The target is a WYL domain-containing protein from Myxococcota, possibly a single domain of the full protein. The binding site is mostly helical, with a hydrophobic patch bordered by charged and polar residues.

Target sequence: MSDSFVRYLLLLREIPTAPKHVDTATLARRLKDHGICVTRRTIQRDLERLSSRLPLHCNDASKPYAWAWHEGGGESFRALVLRVAKHVER

Starting design, an 87-residue minibinder with three helices: MKKAVKKFFKALEKILKRIEKELKRKGKSKKKRKKILKLIKKVKKAAKKFKKAKKESDNPDDEGVEEKAEDLFSALVDLFKEIDKLQ

Predicted starting complex, target first:
């Protein structure tokens, strides 16, 4: 069981900006490193829900599905996440 | 998990205060400053709603708590998109 807020925050932090992509298998491993054990299906569901409001893109031409921020679309939010982590460390 | 959420909101509060201070010092156009301050209020309101929903829920997978988390992230993106326009 994990807090969906923390799961969402970590997912959004780990997603690169296009043209780089990250697949759900890699995201699952990265979340596990943070103590969050969720399936690739759960990650895909989370990202599909978030993409309805956030500028995320899914490459679904083959599996495992891969995700990226649209070019320019996620820079300000990724900067916020990194800034928040920096302040927490201080 | 509770600790990480508390750290996130503490850092967010500091960042929002910093943005408010910079808006006052820079003498930005009244219209642009007002829009960003409104977005900051929206973020604070969404954060308060999320915290309330989380406190009242016994289930961390509560759909209402998830919805409030999504609202908060959306408000943050809107705020920082507008800040980026100031360059």
């Amino acid at each position: 069981m994990s807090d969906s807020f923390v799961r969402y925050l970590l997912l959004l932090r780990e997603i690169p900006t296009a043209p780089k992509h990250v697949d759900t298998a890699t995201l699952a491993r990265r979340l596990k490193d943070h103590g969050i054990c969720v399936t690739r299906r759960t990650i895909q569901r989370d990202l599909e829900r978030l993409s309805s409001r956030l500028p995320l893109h899914c490459n679904d031409a083959s599996k495992p599905y891969a995700w990226a921020w649209h070019e320019g679309g996620g820079e300000s939010f990724r900067a916020l996440v990194l800034r928040v982590a920096k302040h927490v460390e201080r | 998990m509770k600790k990480a959420v508390k750290k996130f909101f503490k850092a967010l509060e500091k960042i929002l205060k910093r943005i408010e201070k910079e808006l006052k010092r820079k003498g930005k156009s009244k219209k642009k400053r007002k829009k960003i301050l409104k977005l900051i209020k929206k973020v604070k309101k969404a954060a308060k709603k999320f915290k309330k929903a989380k406190k009242e829920s016994d289930n961390p997978d509560d759909e209402g708590v998830e919805e409030k988390a999504e609202d908060l992230f959306s408000a943050l993106v809107d705020l920082f998109k507008e800040i980026d326009k100031l360059q």

All structures and binding outcomes here come from computation, and none from experiment. Each candidate carries substitutions in the binder and is compared with the parent sequence, the best design up to that point. It replaces the parent only if it is predicted to bind better.

The first candidate is Glu70Asp + Val77Thr, both in helix 3. In the parent, Glu70 forms a salt bridge with target Arg49, and Val77 rests against target Leu54 and Phe77. The pair is predicted to be unfavorable for binding, and the variant cannot be placed reliably on the target. Aspartate may be too short to reach the arginine, while threonine brings a hydroxyl into a nonpolar contact.

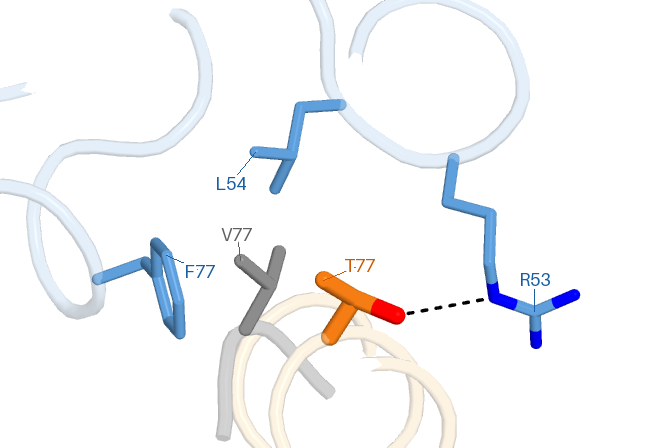
Val77Thr near target Arg53, Leu54 and Phe77, with the old side chain in gray, the new one in orange and target residues in blue. Here and below, any dashes link polar atoms that lie close in one sampled model; some don't hold up in repeat predictions, and the text doesn't count them.

Lys7Leu + Phe80Trp replaces a helix 1 lysine lying against target Val88 and a helix 3 ring lying against target Ser76 and Leu80. Introducing the pair lowers predicted affinity. The modelled complex is too uncertain to show new contacts, but tryptophan may be too bulky for the space that phenylalanine fills.

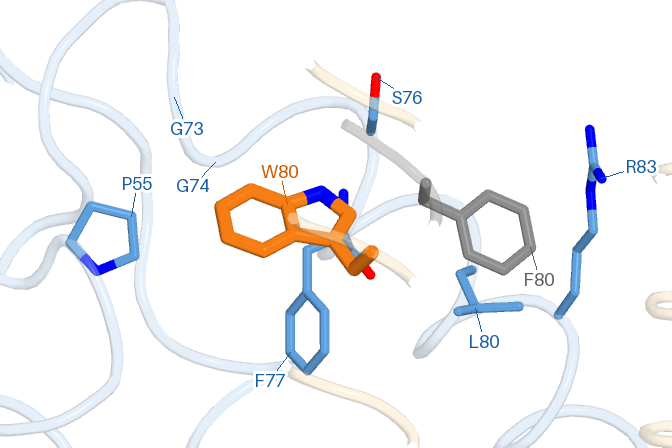
Phe80Trp with the surrounding target residues, including Ser76, Phe77 and Leu80.

Leu76Lys + Phe80Ser changes that ring again, along with Leu76, which contacts target Phe77 and Leu80. Against the parent sequence, this variant loses on predicted affinity, and no dependable binding mode emerges. A charged side chain and a small polar one are probably poor covers for this hydrophobic stretch.

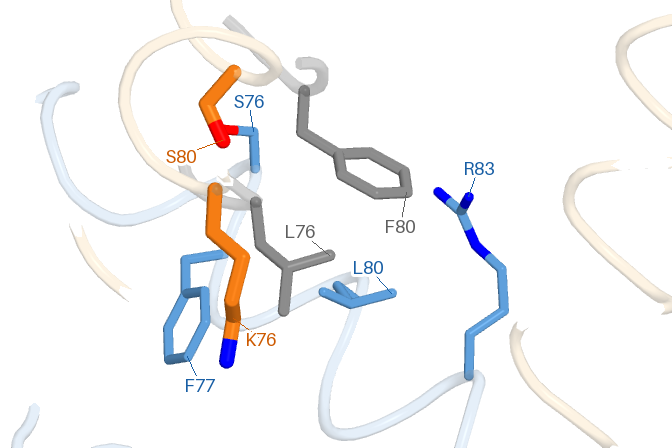
Leu76Lys + Phe80Ser laid onto the parent's pose, near target Ser76, Phe77, Leu80 and Arg83.

Asp61Gln + Leu76Trp + Phe80Trp enlarges the same two hydrophobic residues and alters a loop aspartate that grazes target Ser2 and Arg7. Modelled binding is impaired, and the binder's position is uncertain. Two tryptophans one turn apart may crowd the interface, which would suggest that size matters here as well as hydrophobicity.

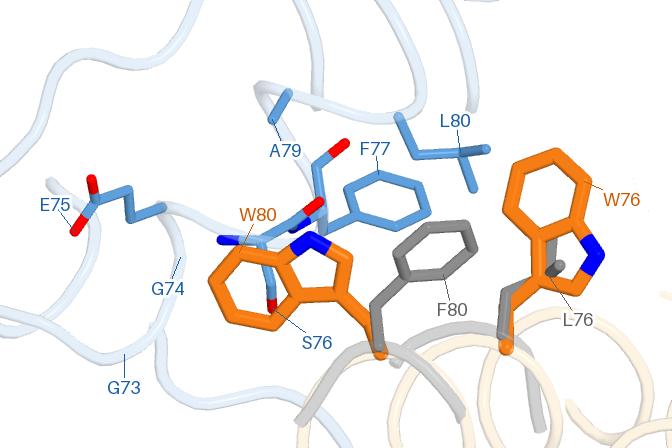
Leu76Trp + Phe80Trp laid onto the parent's pose, near target Ser76, Phe77 and Leu80.

In Val5Met + Ser74Asp + Val77Ile, the outgoing Val5 lightly touches target Asp3, Phe5 and Val6, Ser74 lies against target Arg53, and Val77 meets target Leu54 and Phe77. The combination is predicted to be strongly affinity-enhancing and becomes the parent sequence. Asp74 forms a salt bridge with Arg53, Ile77 adds Arg53 to the valine's contacts, and Met5 just brushes target Val88.

The binder also shifts on the target. Its Ala69 now meets target Phe5, its Asp84 hydrogen-bonds to the backbone of target Ser76, and its Arg18 approaches the like-charged target Arg83. Binder Glu66 and Asp71 lose their salt bridges to target Arg49 and Arg53, respectively, and binder Met1 leaves target Asp3. Charge pairing and fuller packing around Arg53 plausibly help, but no single substitution can be credited.

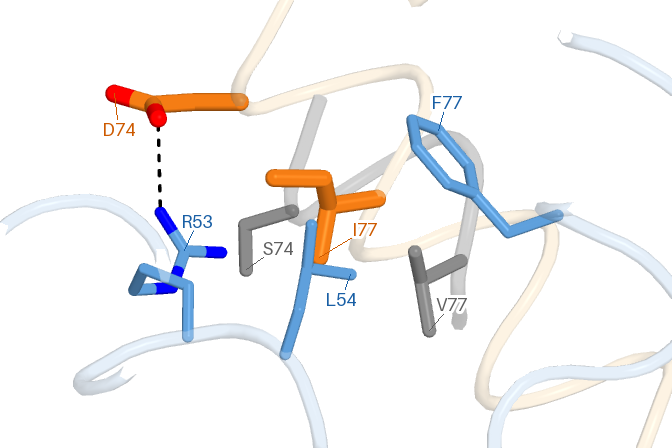
Ser74Asp + Val77Ile beside target Arg53, Leu54 and Phe77.

Glu70Asp + Phe73Leu shortens the partner of target Arg49 and replaces a ring nestled among target Phe5, Tyr8, Leu9, Leu12 and Phe77. This candidate is expected to bind far more loosely than the parent, with no trustworthy placement. Leucine probably underfills the aromatic-lined hollow, although Glu70Asp may share the blame.

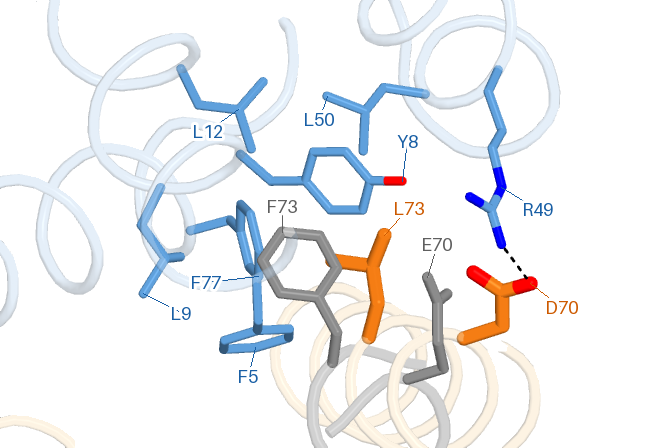
Glu70Asp + Phe73Leu among target Phe5, Tyr8, Leu9, Leu12, Arg49 and Phe77.

Glu70Ala + Asp84Glu alters both the bridge to target Arg49 and the aspartate that hydrogen-bonds to the side chain and backbone of target Ser76. The pair is predicted to be highly unfavorable, and the complex is poorly defined. Alanine cannot form a salt bridge, and glutamate keeps the charge at position 84 but may overshoot the serine.

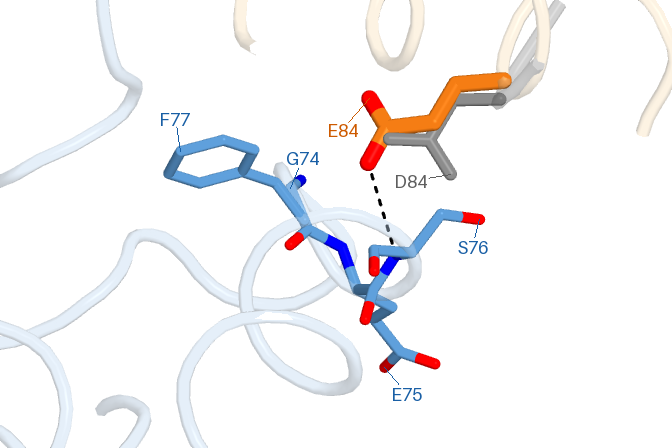
Asp84Glu next to target Gly74, Glu75, Ser76 and Phe77.

Phe8Tyr + Phe73Ser changes the central ring of helix 3 and a helix 1 ring that contacts target Phe5, Leu9, Val84 and Val88. Introducing them sharply lowers predicted affinity and leaves the docking unresolved. Serine would leave the hollow around position 73 largely empty, and tyrosine may push a hydroxyl into nonpolar surroundings.

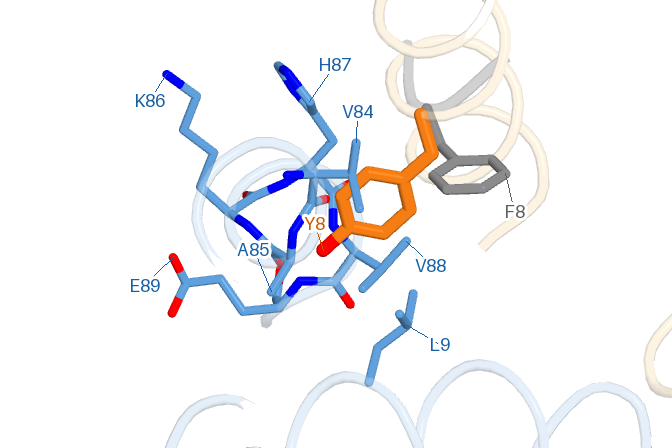
Phe8Tyr laid onto the parent's pose, near target Leu9, Val84, His87 and Val88.

Ala4Asp + Asp74Tyr replaces an alanine that skims target His87 and Val88, and the aspartate paired with target Arg53. The variant roughly ties with the parent on predicted affinity and is not carried forward. Asp4 only grazes His87, Tyr74 lies against Arg53, and binder Met5 gains contact with target Phe5. An aromatic ring can pack well against arginine, so the salt bridge at position 74 appears replaceable.

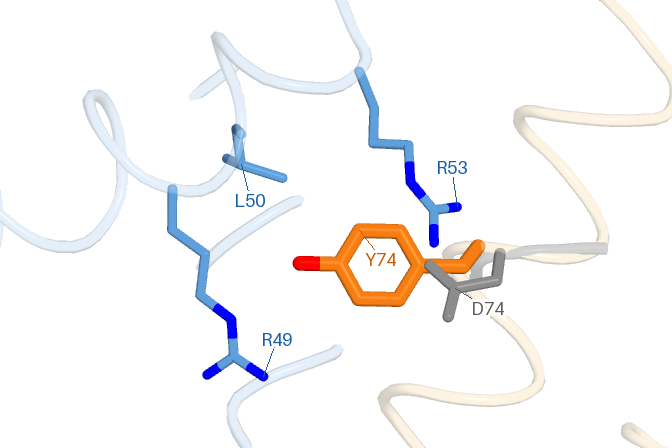
Asp74Tyr beside target Arg49, Leu50 and Arg53.

Phe8Pro + Glu66Tyr + Asp74Gly affects the helix 1 ring, the partner of target Arg53, and Glu66, which hydrogen-bonds to target Ser4 and the backbone of target Met1 and Ser2. Modelled binding is severely impaired, with no credible arrangement of the two chains. Proline and glycine both tend to destabilize helices, and glycine offers Arg53 neither a charge nor a ring. The tyrosine's role cannot be separated from theirs.

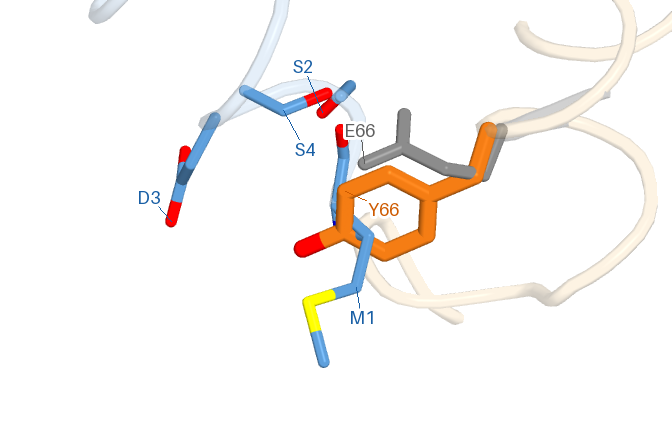
Glu66Tyr laid onto the parent's pose, near target Met1, Ser2, Asp3 and Ser4.

Lys7Arg + Leu12Phe + Asp61Ser involves the rim of the interface. Lys7 rests on target His87, while binder Leu12 and Asp61 make only glancing contact with target Leu80 and Met1, respectively. The set is predicted to be affinity-reducing. Arg7 merely brushes target His87 and Arg90, Phe12 and Ser61 make no lasting target contact, and binder Ala11 gains contact with His87. These small differences do not clearly explain the loss.

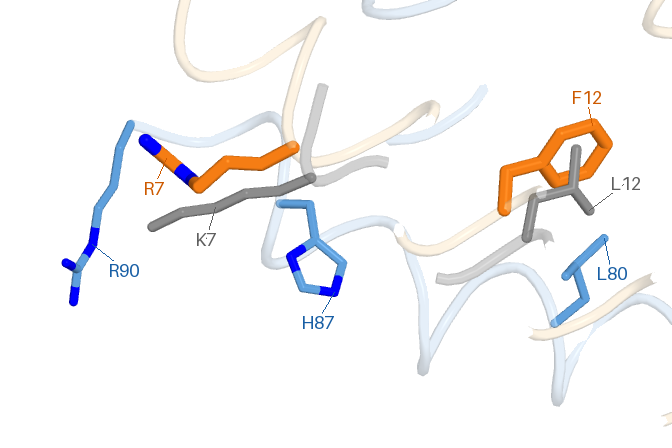
Lys7Arg + Leu12Phe near target Leu80, His87 and Arg90.

Pro60Thr + Ala69Trp + Glu70Asn changes a loop proline whose backbone hydrogen-bonds to that of target Ser2, the alanine against target Phe5, and the glutamate paired with target Arg49. The candidate is expected to bind much more loosely, and its position cannot be pinned down. Tryptophan may not fit where alanine already meets Phe5, and asparagine lacks the charge to pair with Arg49.

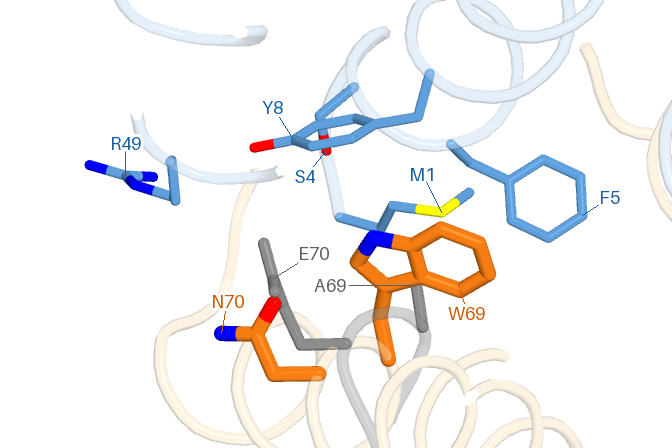
Ala69Trp + Glu70Asn near target Ser4, Phe5, Tyr8 and Arg49.

Ala4Ser + Lys7Arg changes neighbors on helix 1, where Ala4 lightly touches target His87 and Val88, and Lys7 lies along His87. The pair is predicted to be favorable for binding and becomes the parent sequence. Binder Ser4 settles against Val88, and Arg7 keeps the His87 contact while adding a hydrogen bond to its backbone. Both may help secure this end of the site. Lys7Arg also appears in an earlier losing candidate, so any benefit seems to depend on the substitutions that accompany it.

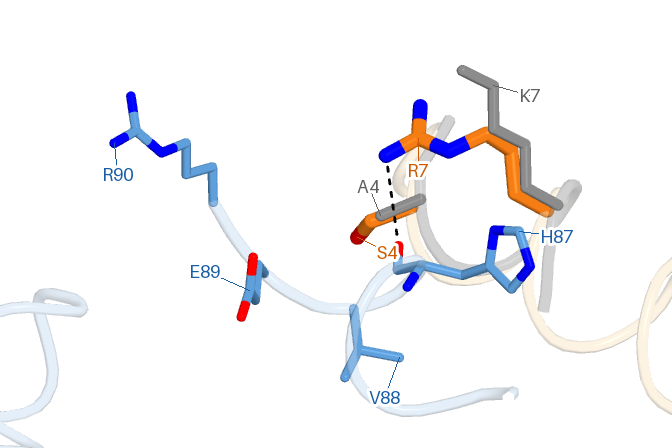
Ala4Ser + Lys7Arg beside target His87, Val88, Glu89 and Arg90.

Ile15Leu + Asp78Lys + Asp84Trp replaces an isoleucine against target Arg83, an aspartate that pairs with target Arg53 in this parent, and the hydrogen-bonding partner of target Ser76. Introducing the three greatly lowers predicted affinity, and no reliable complex results. Lysine probably repels Arg53, and tryptophan cannot reproduce the compact carboxylate's bonds to Ser76.

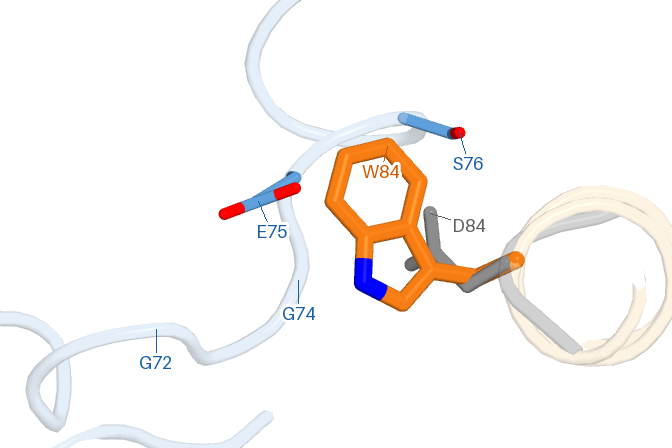
Asp84Trp laid onto the parent's pose, near target Gly74, Glu75 and Ser76.

Arg18Gly + Leu72Asn + Ile77Leu removes the arginine near target Arg83, a leucine on target Phe5, and the isoleucine against target Arg53, Leu54 and Phe77. Against the parent, this variant loses heavily on predicted affinity and lacks a well-defined placement. Any relief of charge repulsion is apparently outweighed, perhaps by a polar residue beside Phe5, a different shape at position 77, or glycine weakening helix 1.

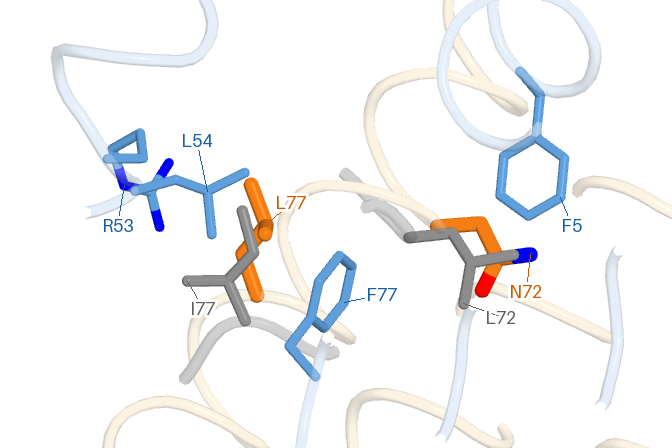
Leu72Asn + Ile77Leu near target Phe5, Arg53, Leu54 and Phe77.

Glu66Asn + Ala69Gly alters two helix 3 residues: Glu66 hydrogen-bonds to target Ser4, and Ala69 contacts target Phe5. Modelled binding is improved, and the candidate becomes the parent sequence. Asn66 hydrogen-bonds to the backbone of Ser4, Gly69 only skims Phe5, and binder Leu76 now reaches that ring. Smaller residues may let helix 3 sit more snugly, which would fit the losses in candidates carrying tyrosine at 66 or tryptophan at 69.

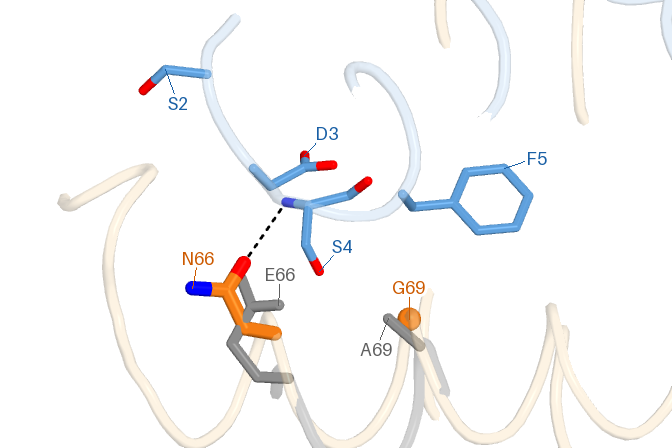
Glu66Asn + Ala69Gly beside target Ser2, Asp3, Ser4 and Phe5.

Ile15Leu + Phe50Ile changes the isoleucine against target Arg83 and a helix 2 ring against target Phe5. The pair is predicted to be strongly affinity-reducing. Leu15 contacts target Leu80 instead, and Ile50 contacts target Met1. Binder Lys54 loses its salt bridge to target Asp3, and Asp84 no longer packs against target Ser76. Losing an aromatic partner for Phe5 is a plausible cause, though Ile15Leu is common to this and another heavy loss.

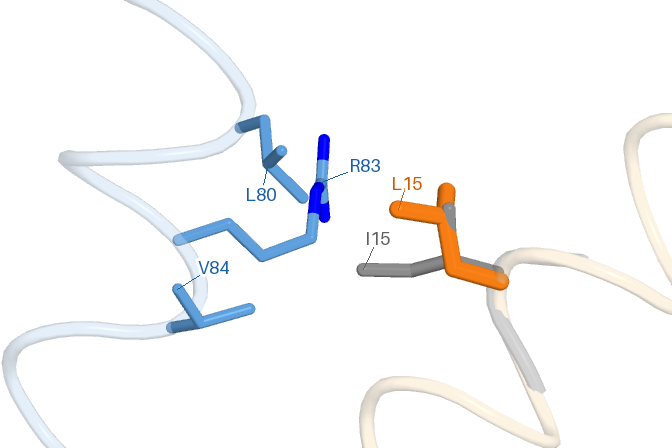
Ile15Leu near target Leu80, Arg83 and Val84.

The best design overall is the Glu66Asn + Ala69Gly candidate, which differs from the start by Ala4Ser + Val5Met + Lys7Arg + Glu66Asn + Ala69Gly + Ser74Asp + Val77Ile. Its interface is modelled with confidence, and it is predicted to bind far better than the starting design.

Final sequence: MKKSMKRFFKALEKILKRIEKELKRKGKSKKKRKKILKLIKKVKKAAKKFKKAKKESDNPDDEGVNEKGEDLFDALIDLFKEIDKLQ

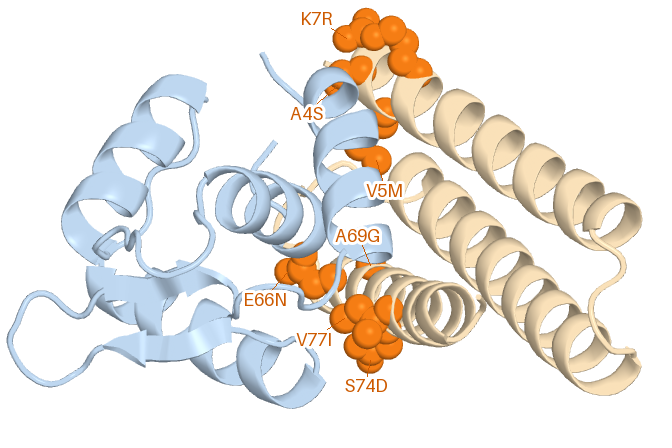
The final complex, with the target in pale blue, the binder in pale orange and the side chains that differ from the start as orange spheres.

For this target, the predictions favor a closely fitted hydrophobic face, supplied mainly by helix 3. Binder Phe73 fills the hollow lined by target Phe5, Tyr8, Leu9, Leu12, Leu50 and Phe77. Binder Phe8, Phe50, Leu72 and Leu76 surround target Phe5, while Ile77 and Phe80 cover target Leu54, Phe77 and Leu80. Position 15 is best left as isoleucine, against target Arg83.

Around that core, they favor binder glutamate at 70 for target Arg49 and Tyr8, aspartate at 84 for target Ser76, and lysine at 54 for target Asp3. Position 74 takes aspartate, or apparently tyrosine, against target Arg53. Asn66 with Gly69 suits the target's N-terminal end, and Ser4 with Arg7 suits target Val88 and His87.

They disfavor polar or smaller residues in the hydrophobic core, tryptophan at binder positions 69, 76, 80 or 84, proline within helix 1, positive charge facing target Arg53, and shortening or neutralizing binder Glu70. Every candidate combines substitutions, so these preferences for individual positions remain inferences.